Designing a nanobody against an actinomycete OB-fold protein

A tyrosine on a beta strand, flanked by a proline and a leucine, is the landmark of this site, offering a ring to pack against and a hydroxyl for hydrogen bonding. It belongs to our target, a Zn-ribbon domain-containing OB-fold protein from Actinomycetes. The binder is a 116-residue nanobody, with three loops (CDR1, CDR2 and CDR3) on a supporting framework. All structures and outcomes here come from computation, not measurement.

Target sequence: MTSVLEHELLRDDILAIEPFRLIGTRCEPAGHVTFPRRDFCPTCHSADVENCDLPLDGTLETFTTVRQAPPGLAVPYMLGFVKLDGPVVLLSRIVGGDRVAPQIGARVHAIPYLLNSSGKELLAFAFELVEEDRNA

Starting nanobody: QVQLVESGGGLVQPRGSLRLSCAASGFTSRTSIMSWYRQAPGKEREMVSTIVLYDDRTNYSDSVKGRFTISRDNAKNTVYLHMNSLKPEDTAVYYCNAFSTDGVPWGQGTQVTVSS

Modelled complex:
Amino acid sequence: MTSVLEHELLRDDILAIEPFRLIGTRCEPAGHVTFPRRDFCPTCHSADVENCDLPLDGTLETFTTVRQAPPGLAVPYMLGFVKLDGPVVLLSRIVGGDRVAPQIGARVHAIPYLLNSSGKELLAFAFELVEEDRNA
Amino acid sequence: QVQLVESGGGLVQPRGSLRLSCAASGFTSRTSIMSWYRQAPGKEREMVSTIVLYDDRTNYSDSVKGRFTISRDNAKNTVYLHMNSLKPEDTAVYYCNAFSTDGVPWGQGTQVTVSS
């Protein structure tokens, strides 16, 4: 089951690929869930924490198109805050805007994603806009 | 789960061309990266080309740049490898894979043989 992929993970302590997972922190005293994974809870400062897998679906709360970025990052790209189906809000690159018009409240789903930073390809995550599905 | 099927391999003369196809089926809505790899007899599997499906950004190994082109059919969840100016060194089994939230599935491979 060894991967033969050539791409380096951006952070192997918050991201897994087989299967795809985003890894956060849950504190035991109050049950706060945060991202990224840390050795302490940033809300209550407790070191009594465990890793937890985060939901991969969420809602787009805000977004913007980035048109100027530090050297080595290609522009333009979309960046937004995602409220996961749970207590976590995280900042992520947003993709799929040419297929699904981005709007506040749109559904998004986490995906594996390749980032190019100064010519280096890093395996990371992004959130894709999900086409609205009408139930029959 | 995502299933991948490669096709289009065969025997071809030097400087010839082939088009490989990799068709994805199953629950493919969460696949974001597809790649071609190849493995020649006695060698390790190596990356040939990669495409990021949501922005169509492509990458190629140095050994194939300018000769091979990866592309996709937006309507069919199919990725192609267009191989031109083929050389005996391109002889290998060609595999596709995909990055999916369910894992990193691989196809069974398709043989490409460039006569010497």

Numbering runs sequentially along each chain, with no antibody scheme. At the start, CDR1 and CDR2 lie against the target strand around Tyr113, while CDR3 and the framework reach the target's N-terminal loops. Each mutant is compared with the parent sequence, meaning the best design so far.

1. The S32L+I33T+D55L mutant is built from the parent sequence and is predicted to be the weaker binder. In the parent, CDR1's Ser32 hydrogen-bonds to the backbone of target Pro112, Ile33 covers target Pro112 through Leu114, and CDR2's Asp55 bonds to target Tyr113. The mutant cannot be placed reliably. Leucine side chains cannot make those bonds and threonine offers less nonpolar surface, so any of the swaps may contribute.

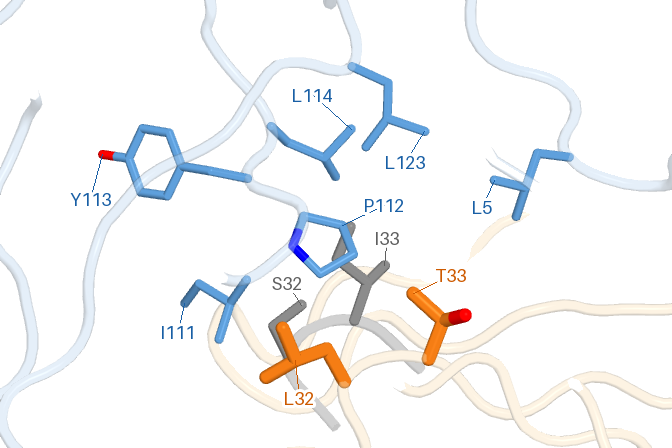
S32L+I33T near target Ile111, Pro112, Tyr113 and Leu114, with old side chains gray, new ones orange and target residues blue. Throughout, dashed lines are the polar contacts of just the one model drawn; the text counts only contacts that most of the models share.

2. Engineered into the parent sequence, T50S+V52N tightens predicted binding. In CDR2, Thr50 only grazes the target, whereas Ser50 hydrogen-bonds to target Glu121. Asn52 keeps valine's packing against target Tyr113 and Leu114 and adds a bond to that leucine's backbone, while binder Arg57 loses its own bond there. Framework Tyr37 shifts from target Leu5 to His7. Small polar groups seem to suit this strand, and both swaps are carried forward.

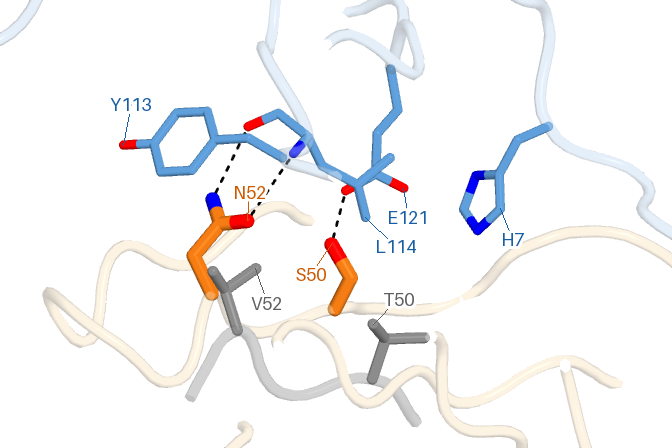
T50S+V52N beside target His7, Tyr113, Leu114 and Glu121.

3. In terms of predicted binding, D102R+G103P is a long step backward from the parent sequence. Neither original CDR3 residue holds a steady contact, and the mutant has no dependable placement, so contacts do not explain the result. Replacing flexible glycine with rigid proline beside a charge reversal may reshape the loop.

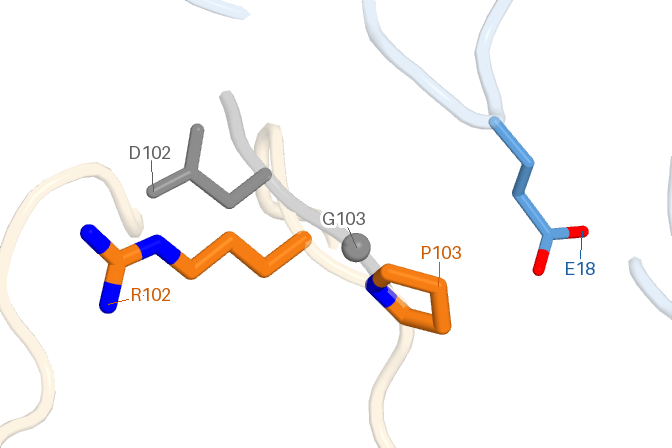
D102R+G103P laid onto the parent's pose, near target Glu18.

4. The binding outlook for S35L+S50R is likely negative. Leu35 in CDR1, like the serine before it, hardly reaches the target. Arg50 replaces serine's hydrogen bond with a salt bridge to target Glu121 and also engages target His7 and Leu114. However, binder Tyr37 loses its bond to target His7, Ile33 leaves target Tyr113, and Arg30 loses a salt bridge to target Glu128. The added bulk may win local contacts at the expense of others.

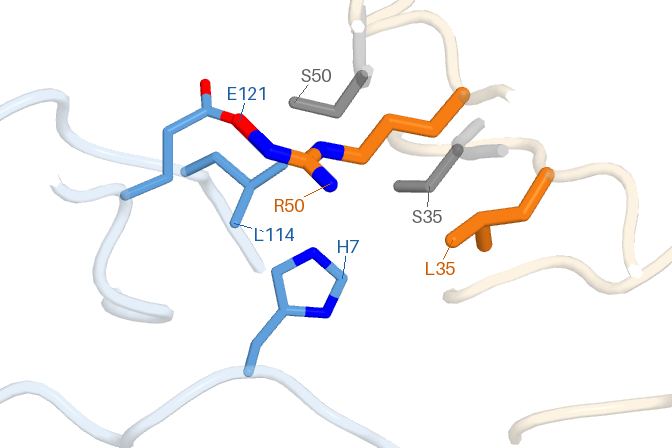
S35L+S50R with target His7, Leu114 and Glu121.

5. Built from the parent sequence, N52D+F99V is computed to be a much weaker binder. Asp52 bonds to target Tyr113 but loses the bond to the target's Leu114 backbone, perhaps because it lacks asparagine's donor group. In CDR3, Val99 retains target Pro112 and Leu123 but not Leu5 and His7, which phenylalanine reaches. Binder Ser32 and Ile33 also lose packing along the strand.

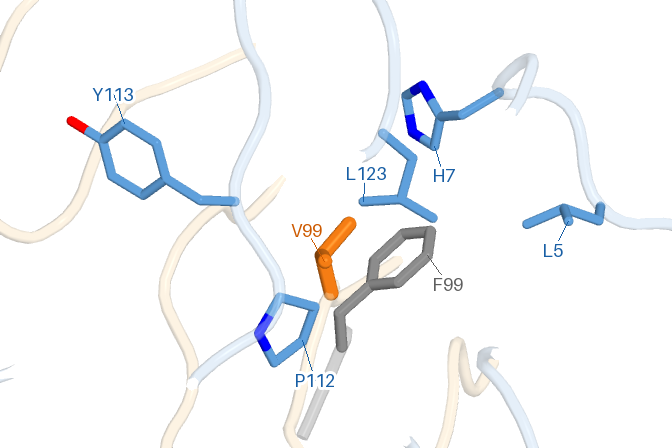
F99V among target Leu5, His7, Pro112 and Leu123.

6. Introduced into the parent sequence, R57S+V104T greatly loosens modelled binding. Arg57 in CDR2 reaches the backbone of target Ala74 and Pro76, despite the like charge of nearby target Arg93. Val104 in CDR3 rests against target Glu18. No trustworthy arrangement emerges for the mutant. Serine is probably too short to replace arginine, although the added polarity at 104 could also matter.

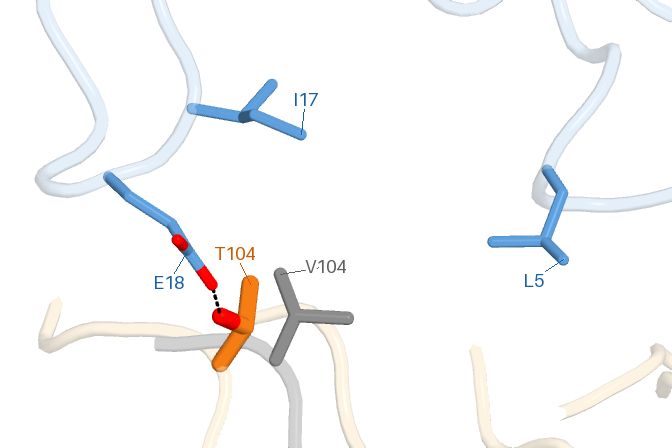
V104T near target Leu5, Ile17 and Glu18.

7. For predicted binding, Y54E+V104L is a step backward from the parent sequence. Tyr54 in CDR2 lies against target Val95 and Ile111 and hydrogen-bonds to target Glu128. Glu54 keeps the nonpolar contacts and forms a salt bridge with target Arg99, but brings negative charge close to that Glu128. Leu104 adds contact with target Ile17. Repulsion between the acids may outweigh the gains.

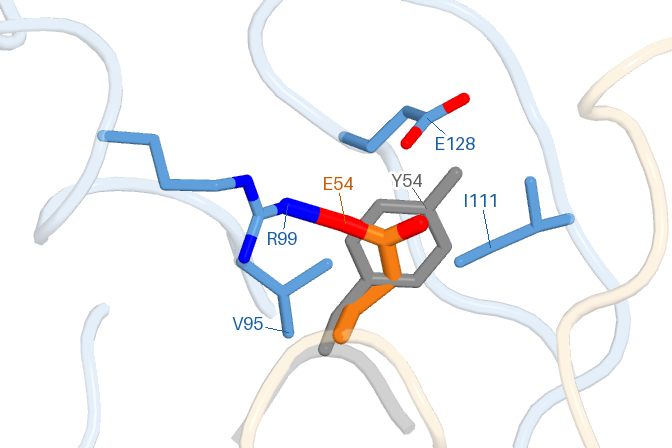
Y54E with target Val95, Arg99, Ile111 and Glu128.

8. The binding outlook for R30Q+S32T is likely strongly negative. In CDR1, Arg30 bonds to target His109 and pairs with target Glu128, while Ser32 fits against target Ile111 and Pro112. The mutant's position is uncertain. Glutamine gives up the charge, and threonine's extra methyl may crowd the place where serine bonds to the target backbone.

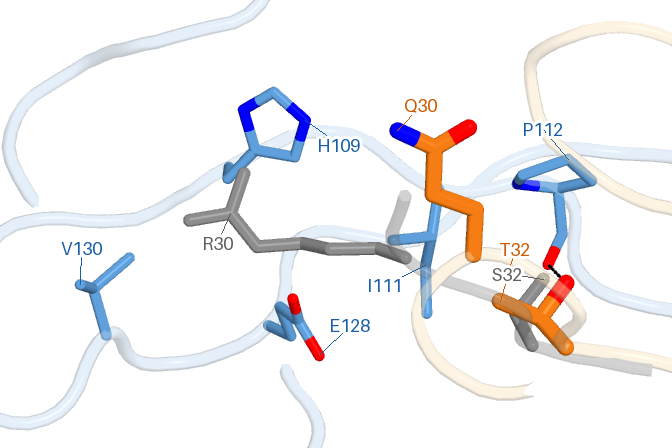
R30Q+S32T beside target His109, Ile111, Pro112 and Glu128.

9. The Y54A+F99L+S100G mutant, built from the parent sequence, is predicted to be the stronger binder. Ala54 retains only target Val95, Leu99 keeps target Pro112 and Leu123 while releasing Leu5 and His7, and position 100 stays marginal. Binder Tyr37 also loses target His7. These losses do not explain the gain, though shedding two aromatic rings might let the loops settle more easily. All three swaps are carried forward.

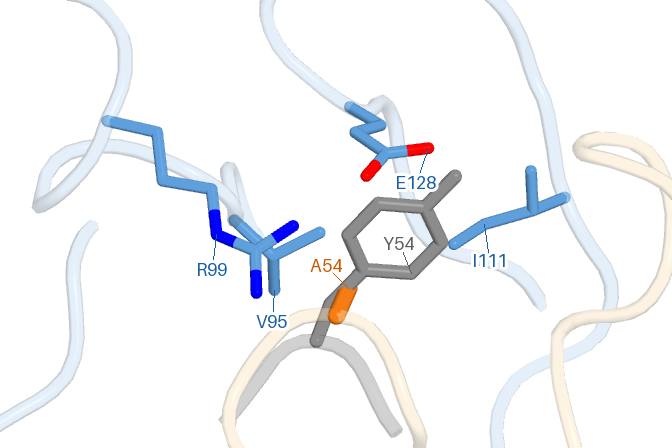
Y54A with target Val95, Arg99, Ile111 and Glu128.

10. Engineered into the parent sequence, S50F+N52H sharply loosens predicted binding. Phe50 presses on target Leu114 and Glu121, which Ser50 now only brushes, and His52 preserves the bond to that leucine's backbone. Binder Arg57 moves from target Pro76 to Leu114, and Val104 leaves target Glu18. Two larger rings may shift how CDR2 sits; keeping the backbone bond is evidently not enough.

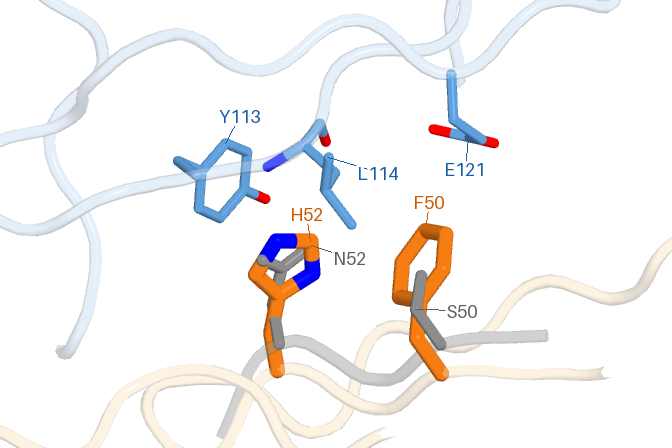
S50F+N52H against target Tyr113, Leu114 and Glu121.

11. In terms of computed binding, S50F+L99P is a step down from the parent sequence. Phe50 again meets target Leu114 and Glu121, and binder Arg57 again leaves target Pro76. Pro99 touches target Leu5 but abandons Pro112 and Leu123. Losing that nonpolar patch is a plausible cost, though it cannot be separated from the bulk at 50.

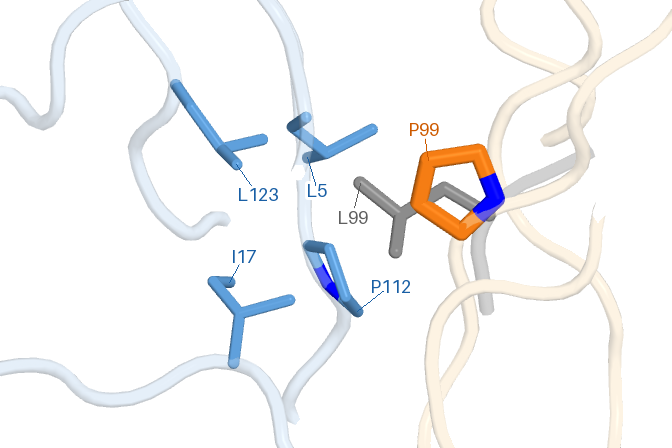
L99P among target Leu5, Ile17, Pro112 and Leu123.

12. For N52V+R57K, the binding outlook is likely very negative. Val52 lies against target Tyr113 and Leu114, but its side chain cannot make asparagine's hydrogen bond. Lys57 bonds to the backbone of target Leu114 instead of Pro76 and remains near target Arg93. The pattern resembles the starting design and suggests that Asn52 and Arg57 work well together.

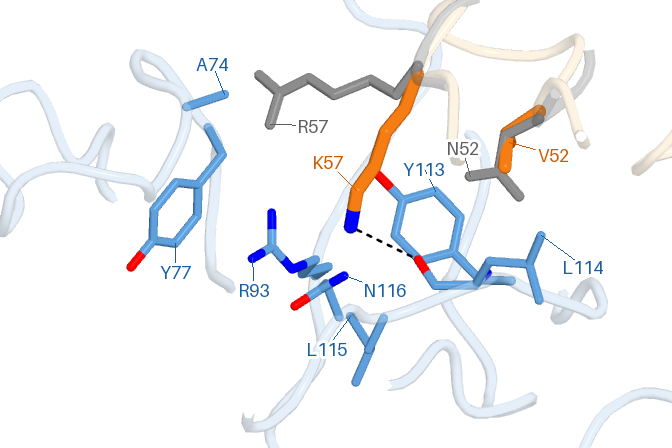
N52V+R57K near target Ala74, Arg93, Tyr113 and Leu114.

13. Built from the parent sequence, S35F+D102R is expected to be the stronger binder. Neither old residue has a steady contact, whereas Phe35 reaches target Val4 and His7 and Arg102 rests on target Pro19. Binder Tyr37 regains its bond to target His7. CDR3 trades some packing for backbone hydrogen bonds, from Thr101 to target Phe20 and from Gly103 to target Glu18. A closer fit to the N-terminal loops may explain the gain, and both swaps are carried forward.

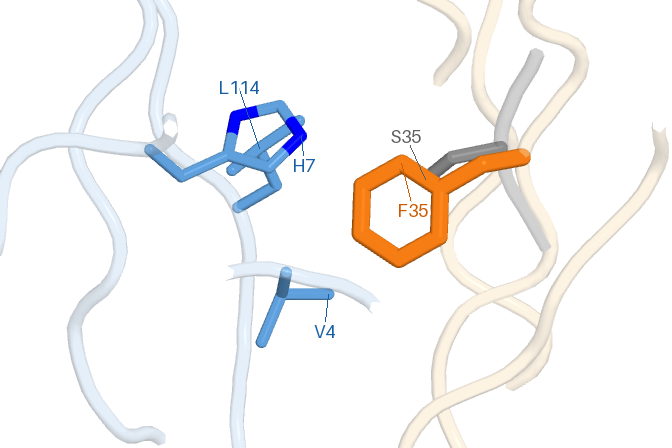
S35F beside target Val4, His7 and Leu114.

14. Placed in the parent sequence, N52H+N59W greatly loosens predicted binding. In the parent's CDR2, Asn52 bonds to the backbone of target Leu114, and Asn59 bonds to target Asn116 while touching Glu121. The mutant finds no convincing position. Rings may be too bulky for the spaces these small amides occupy.

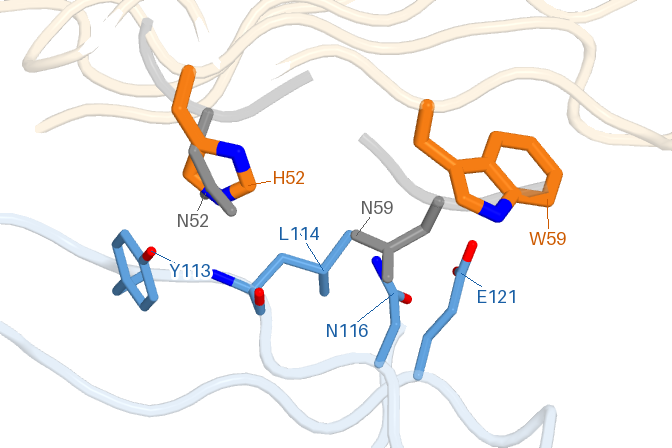
N52H+N59W with target Tyr113, Leu114, Asn116 and Glu121.

15. In modelled binding, R30L+D55Q+L99V is a large step backward from the parent sequence. Arg30 lies against target His109, Asp55 bonds to target Tyr113, and Leu99 now spans target Val4, Pro112 and Leu123. The mutant's contacts cannot be read with confidence. Removing two charges and shortening a nonpolar side chain may disturb all three loops at once.

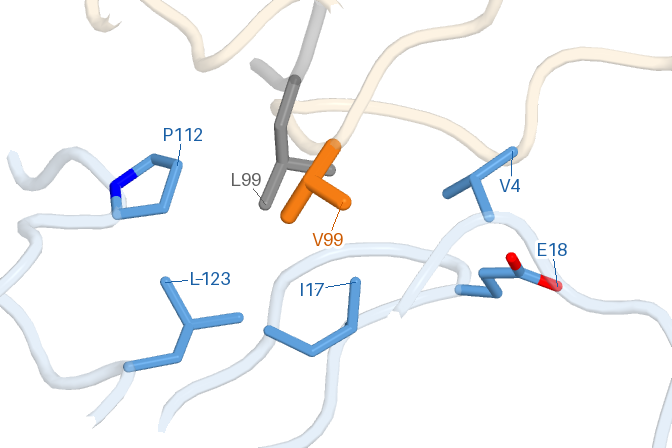
L99V among target Val4, Ile17, Pro112 and Leu123.

16. The binding outlook for N59L+G103P is likely neutral. Leu59 exchanges a hydrogen bond for packing against target Leu114 and Asn116. Pro103 likewise exchanges glycine's backbone bond for packing against target Val4, Ile17 and Glu18. The trades appear to balance, and the parent sequence stays. Notice that Arg102 with Pro103 fares badly in mutant 3 yet is tolerated here, so the surrounding sequence seems to matter.

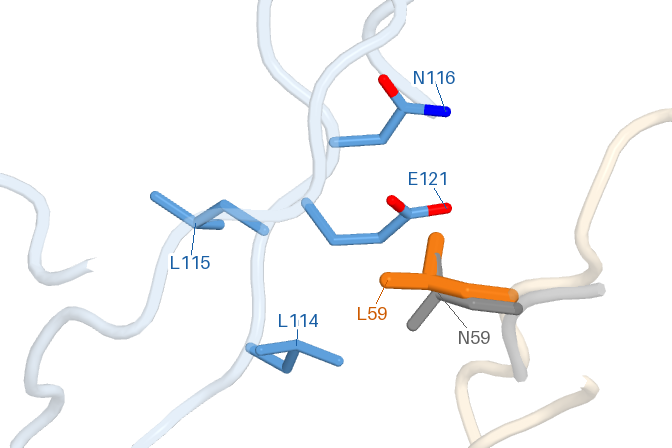
N59L near target Leu114, Asn116 and Glu121.

17. The A54H+D55N mutant, built from the parent sequence, is predicted to be by far the weaker binder. Ala54 now sits against target Val95 and Glu128, its backbone bonded to target Arg99, while Asp55 holds target Tyr113. No reliable complex emerges. Size alone is a doubtful explanation, since earlier parents accommodate tyrosine at 54; losing aspartate's charge may weaken the neighboring hydrogen bond.

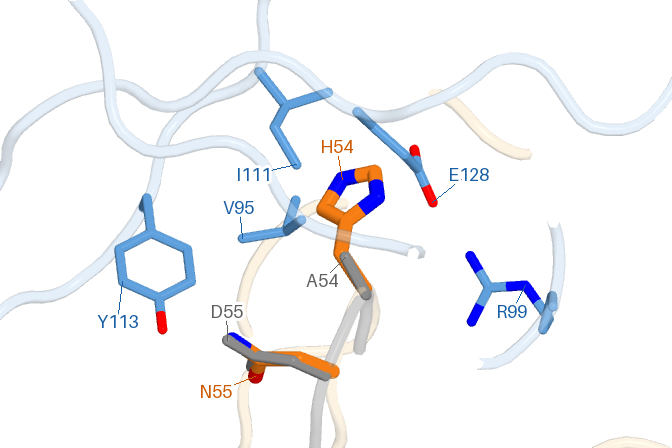
A54H+D55N laid onto the parent's pose, near target Val95, Arg99, Tyr113 and Glu128.

18. Engineered into the parent sequence, F35E+D55P+L99I severely loosens computed binding. Glu35 bonds to target His7 but loses phenylalanine's contact with target Val4, and framework Tyr37 and Met47 lose interactions with that histidine. Pro55 gives up target Tyr113, and Ile99 keeps only target Pro112. The cost is probably spread over both the strand and the N-terminal region.

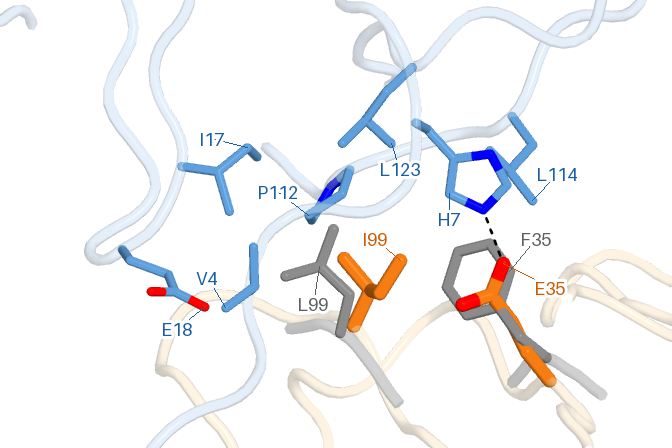
F35E+L99I among target Val4, His7, Pro112 and Leu123.

The best design overall is mutant 13, which carries S35F+T50S+V52N+Y54A+F99L+S100G+D102R. It is predicted to bind far better than the start, and its interface is modelled with confidence.

Final nanobody: QVQLVESGGGLVQPRGSLRLSCAASGFTSRTSIMFWYRQAPGKEREMVSSINLADDRTNYSDSVKGRFTISRDNAKNTVYLHMNSLKPEDTAVYYCNALGTRGVPWGQGTQVTVSS

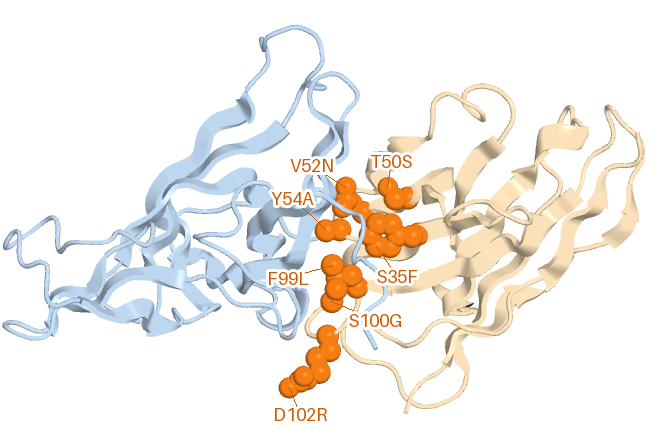
The final complex, with the target pale blue, the binder pale orange and side chains that differ from the start as orange spheres.

What does this target want from a binder? Along its central strand, the predictions favor compact polar residues beside a nonpolar one: binder Ser32 and Asn52 bond to the backbone of target Pro112 and Leu114, Asp55 bonds to target Tyr113, and Ile33 covers all three. Around them, the favored design has small residues at 50 and 54, Arg30 against target His109, and Arg57 reaching the backbone of target Pro76. Position 59 appears to accept asparagine or leucine.

Toward the target's N-terminal loops, the predictions favor an aromatic Phe35 against target Val4 and His7, and a nonpolar Leu99 linking target Val4 with Pro112 and Leu123. Arg102 lies on target Pro19, with the CDR3 backbone hydrogen-bonded on either side.

The predictions disfavor designs with bulky residues at 50 or 52, an acid at 54 beside target Glu128, replacements for Ser32 or Asp55, or valine, isoleucine or proline at 99. Every mutant combines swaps, so these preferences are inferences from combinations, and a gain in contacts alone does not ensure better predicted binding.